Q: The target is the probable GTP-binding protein EngB from Gemmatimonadota: MSRWSRSRRWTRSSGKRWRRAGRSDNRGTTRCPAHTSWARRFREAGAVVVRSVEFAGSVVAPGQPYPAQLPQIAFAGRSNVGKSSLINRVLGRPRRKVARVSASPGKTQALNFYAVNGAFFLVDLPGSGYARAPRAVRDSWRTLVRSYLAGSEELRGVVYLVDSRHPPTAGDREFVDYLAETGLPTLIALTKVDKLKATEREAGAVRRATEELGVAEEQVLPTSARTGEGAGEVLDAIVALLELEDA

The starting design is a 64-residue minibinder: MIRRFRLKGATVISEDLKEENGIRFLEVKAETKNYYFTFTYRLNEEGKPGDNFLKVKRKSSSSR

A: Every structure and binding outcome here is a computer prediction, not a measurement.

Q: The first round is R4S+F37A+R58E. What do these swaps do?

A: Binder R4 has no lasting contact, F37 lies against the target's A240 and L244, and R58 touches target D236 near the like-charged R43. Predicted binding is essentially unchanged, so the starting design remains the reference. The binder repositions, A37 loses contact, and binder F39 reaches L244. E58 forms a salt bridge with R43 but sits near the acidic D236, so gains and losses may cancel.

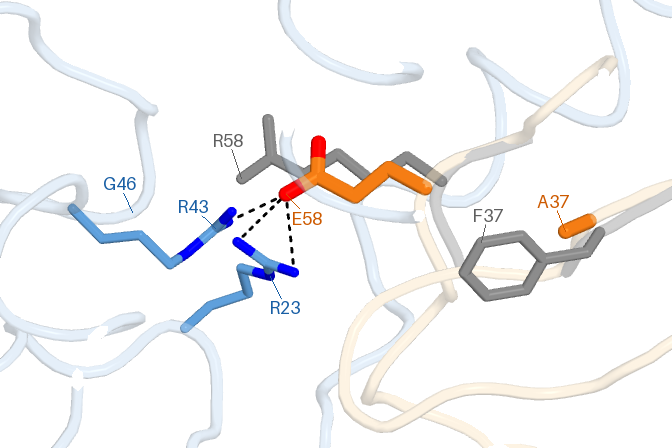
R58E and F37A near target R23, R43 and G46, with old side chains gray, new ones orange and target residues blue. The close-ups each come from a single predicted structure, whose polar contacts are dashed; the description keeps to bonds found in a majority of the models.

Q: What about Y35E?

A: Binder Y35 hydrogen-bonds to the target's R43 and nestles against D236, V239, A240 and E243. The swap is computed to be strongly unfavorable and is dropped. No reliable placement emerges for the binder. Glutamate probably cannot replace the ring's broad contact with this helix.

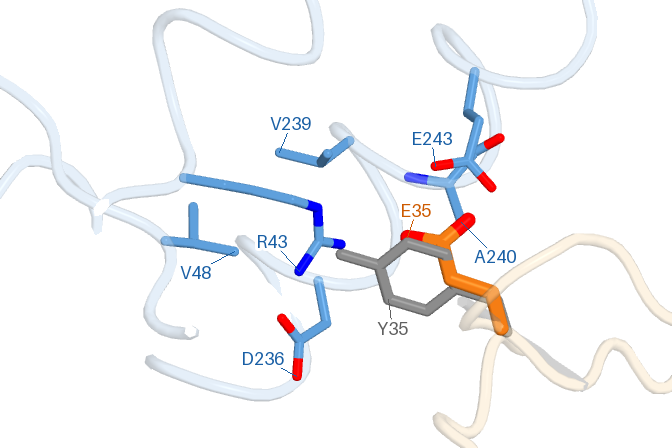
Y35E overlaid on the earlier pose, with target R43, D236, V239, A240 and E243.

Q: And L54V?

A: Binder L54 touches the target's P185 and L241 and pairs its backbone with T186. Predicted binding holds level, and the reference stands. Valine loses L241 but keeps P185 and the pairing, while a shift lets binder N52 hydrogen-bond to the target's G183 backbone. The pairing may matter more than side-chain length.

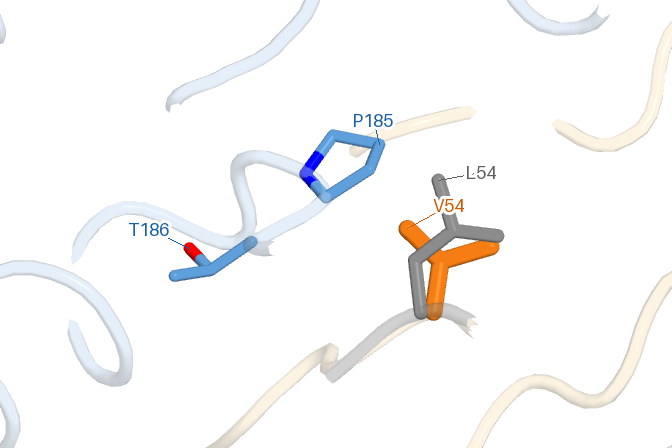
L54V beside target P185 and T186.

Q: How does F5Y fare?

A: Binder F5 rests on the target's P185. The swap is computed to be neutral and is not kept. Despite some movement of the binder, tyrosine rests on the same proline, suggesting that its hydroxyl adds little.

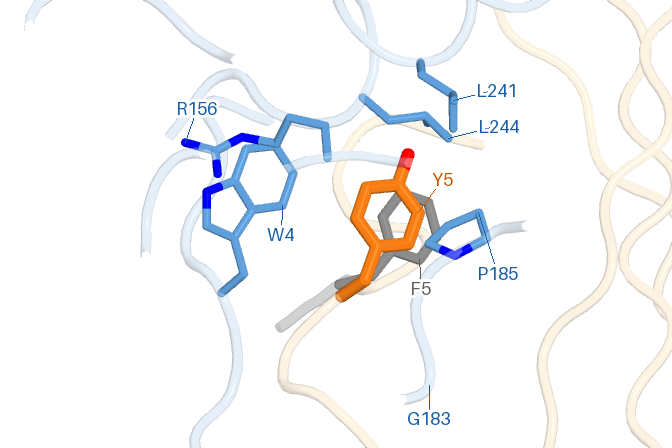
F5Y with target residues including P185, L241 and L244.

Q: What happens with F25V+Y35F+N52F?

A: Binder F25 covers the target's V215 and A216, Y35 bonds to target R43 and lies along the helix, and loop residue N52 touches target P185 and pairs with the T186 backbone. Predicted binding is weaker, so the reference stays. The complex is too uncertain to read contacts from. A smaller side chain at 25, a missing hydroxyl at 35 or added bulk at 52 could each be responsible.

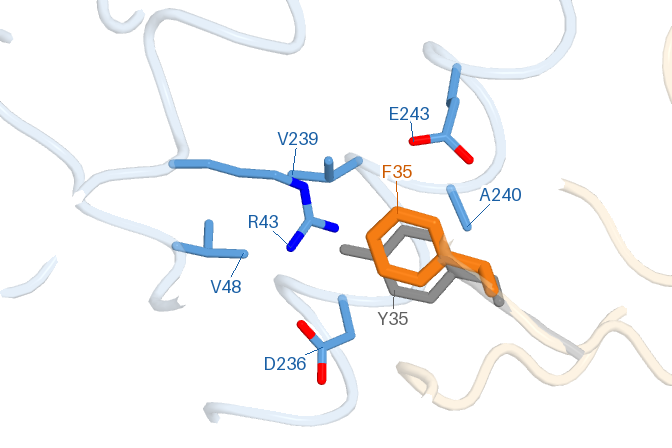
Y35F overlaid on the earlier pose, with target R43, D236, V239, A240 and E243.

Q: And I2V+G9P+Y35R?

A: Binder I2 grazes the target's T182, G9 brushes its L244 and A247, and Y35 sits between its R43 and the helix. This set is computed to be very unfavorable and is discarded. No dependable binding geometry results. Losing the tyrosine is the likeliest cause, given Y35E, though this round cannot separate the swaps.

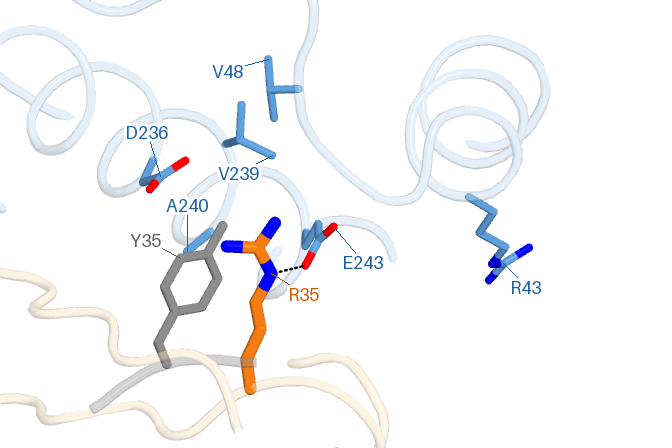
Y35R among target R43, D236, V239, A240 and E243.

Q: What does K55R do?

A: Binder K55, on a strand, leans against the target's E218. Predicted binding is stronger, and this becomes the reference. Arginine hydrogen-bonds to the E218 backbone and reaches target L221, while the binder resettles and its K8 meets target E245. A better fit along the target's strand may explain the gain.

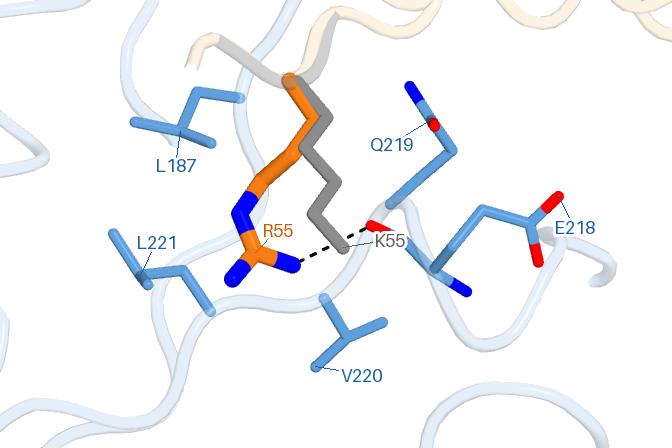
K55R with target L187, E218, Q219, V220 and L221.

Q: How about E27G?

A: Binder E27 sits close to the target's E218, acid beside acid. Predicted binding hardly moves, so E27 stays. Glycine makes no lasting contact, and binder R55 gains a bond to the target's V220 backbone. Either the repulsion is mild, or its relief is offset by glycine's poor fit in a strand.

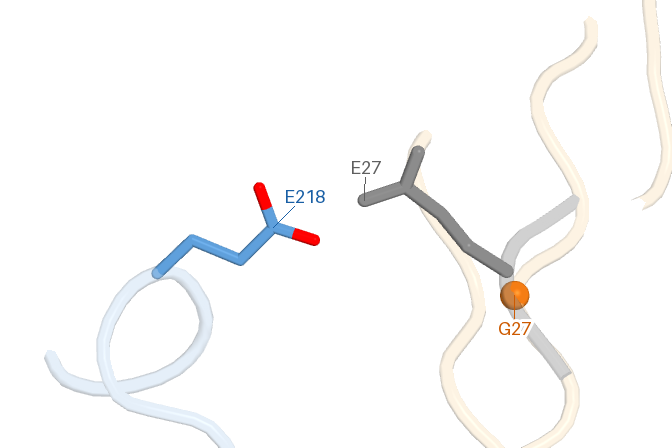
E27G near target E218.

Q: And L17V?

A: Binder L17 is a strand residue without a persistent target contact. The swap is computed to be neutral, leaving the reference as it is. Valine also stays clear of the target. The binder moves, separating its K8 from target E245 and its R55 from target L221, so those contacts appear dispensable.

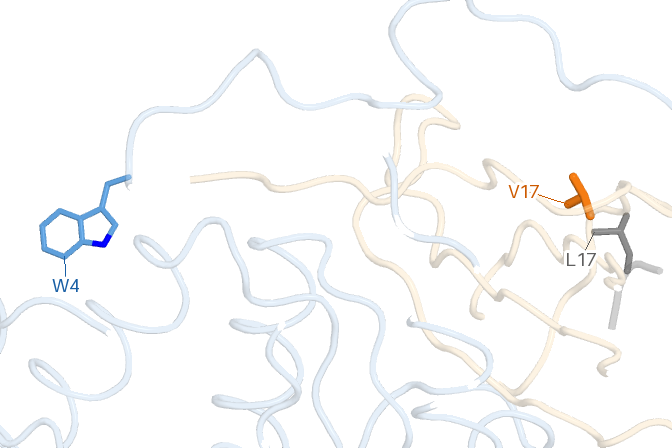
L17V with target W4.

Q: What comes of R55M?

A: Binder R55 bonds to the target's E218 backbone and touches L221. Predicted binding is about the same, and arginine is retained. In an adjusted pose, methionine lies against target L187 and Q219, while binder T40 loses a hydrogen bond to Q219. Positive charge seems unnecessary here, with nonpolar contact perhaps substituting for arginine's bond.

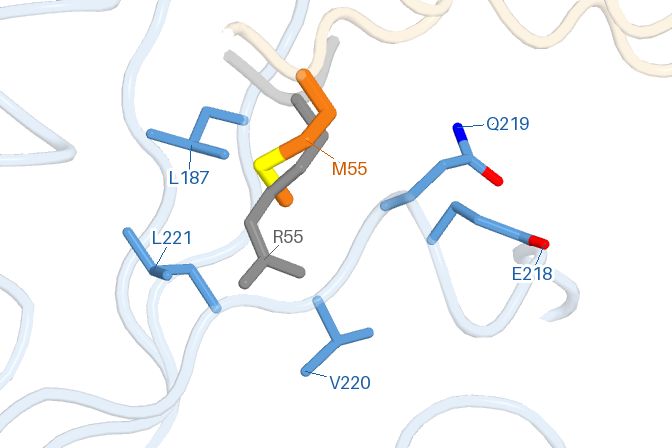
R55M with target L187, E218, Q219, V220 and L221.

Q: What about Y35R alone?

A: In this reference, binder Y35 bonds to the target's R43 and contacts D236, A240 and E243. Predicted binding is far weaker, and the swap is rejected. The binder finds no trustworthy position, so this swap is damaging even without I2V and G9P. Since both charges fare badly, the site probably favors tyrosine's flat, uncharged ring.

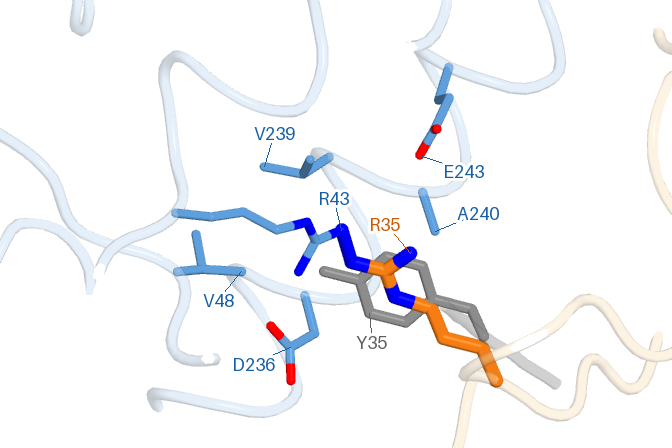
Y35R beside target R43, D236, V239, A240 and E243.

Q: And D51G?

A: Binder D51, in a loop, touches the target's A180. This swap is computed to be strongly favorable and joins K55R in the reference. Glycine forms a backbone-to-backbone hydrogen bond with A180. Binder R58 gains a bond to the target's G46 backbone but loses a salt bridge to D236, and the binder's N21 and L54 lose contact with target T210 and P185, respectively. Glycine's small size and flexibility probably let the loop approach the helix closely.

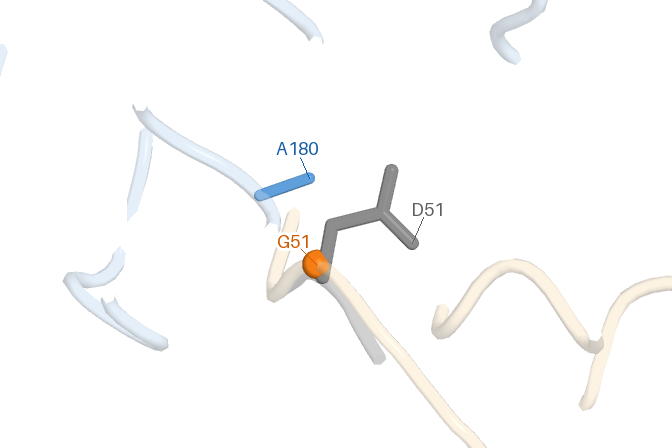
D51G next to target A180.

Q: How does R3P+G9N+L54V turn out?

A: Binder R3 has no stable contact, and G9 only skims the target's L244. Binder L54 touches target L241 and makes backbone bonds to T186 and Q219. Predicted binding is stronger, and all three swaps enter the reference.

The binder settles differently, with P3 against the target's W10 and N9 bonding to the backbone of target E243 and E245. V54 keeps the backbone bonds and fits against target P185, T186, L187 and L241. Binder R6 and K8 now pair their backbones with target A247 and E245, and binder L7 meets target L244. Engaging the target's tail plausibly helps, but no single swap can be credited, and L54V alone is neutral in the starting design.

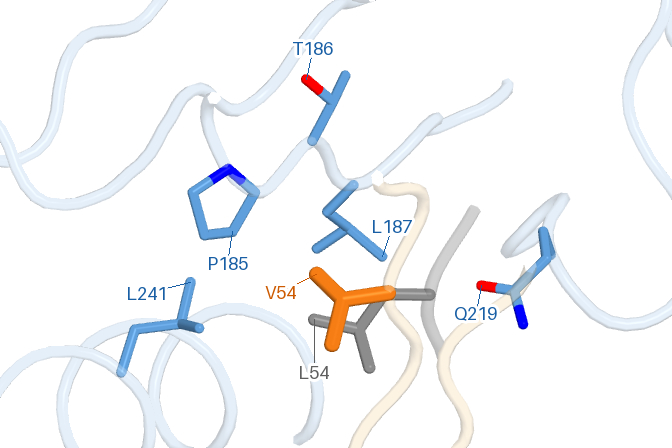
L54V with target P185, T186, L187, Q219 and L241.

Q: What does L7Y change?

A: Binder L7, in a loop, touches the target's W18, L244 and E245. Predicted binding is little altered, so leucine stays. Tyrosine retains only L244. Elsewhere, binder K18 gains a salt bridge to target E218 while binder Y41 leaves target W10, among other exchanges that may balance out.

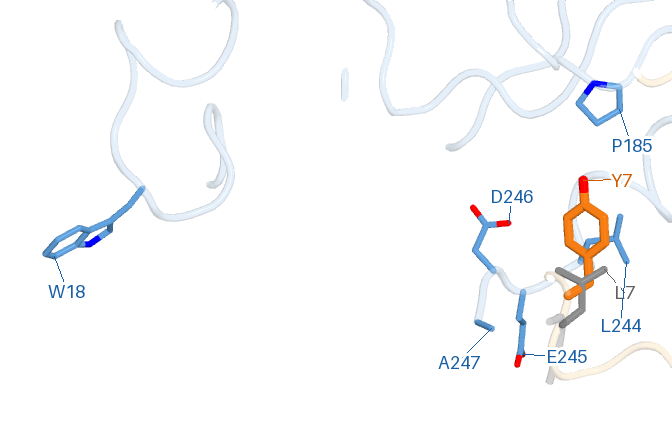
L7Y with target residues including W18, L244 and E245.

Q: And R6Q+T40S+N52M?

A: Binder R6 pairs its backbone with the target's A247, and T40 touches target Q219. Binder N52 bonds to the target's G183 backbone, contacts P185 and pairs with T186. The combination is computed to be unfavorable and is set aside.

S40 gains a hydrogen bond to Q219, but Q6 loses the A247 pairing and M52 loses G183, though it keeps P185 and T186. As the binder shifts, its K8 and N9 lose bonds to the backbone of target E245 and E243. A looser hold on the tail and on G183 may be the cause, but the swaps are not separated.

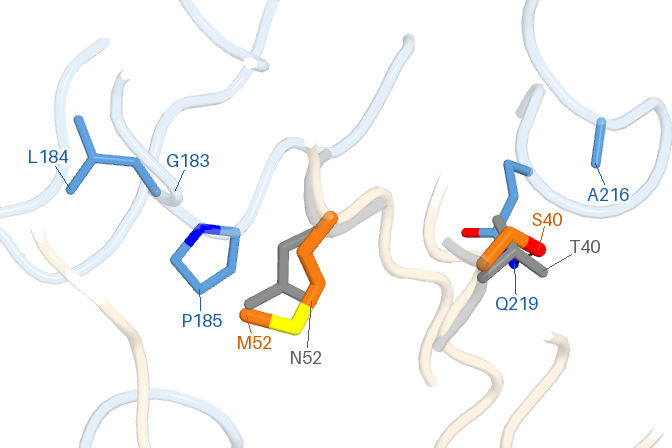
N52M and T40S with target G183, L184, P185, A216 and Q219.

Q: Which design is best overall?

A: The one carrying R3P+G9N+D51G+L54V+K55R, with predicted binding far stronger than at the start: MIPRFRLKNATVISEDLKEENGIRFLEVKAETKNYYFTFTYRLNEEGKPGGNFVRVKRKSSSSR

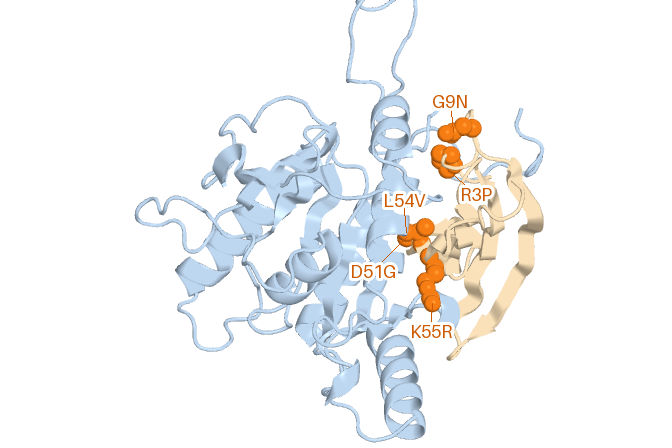
The whole final complex, with the target pale blue, the binder pale orange and changed side chains as orange spheres.

Q: What does this target want from a binder?

A: The predictions favor close backbone pairing, with binder positions 51 to 55 running along the target's A180, G183, T186 and Q219. Glycine at 51 gives the largest predicted gain. Position 54 accepts leucine or valine, and 55 does well with arginine or methionine. Asparagine is the safer choice at 52, although its replacements appear only in combinations.

They also favor tyrosine at binder position 35, bonded to the target's R43 and lying across D236, V239 and A240. Binder F25 and F53 cover the area around target V215, and binder R42 forms a salt bridge with target D177, though none is tested alone. Binder residues 6 to 9 hold the target's tail, largely through backbone bonds, with proline at 3 against target W10 and asparagine at 9 favored as part of a set.

Above all, the predictions argue against glutamate or arginine at binder position 35, and more tentatively against changes that loosen the backbone bonds to the target's G183 and tail. The swaps tried at binder positions 5, 7, 17 and 27 offer little predicted benefit.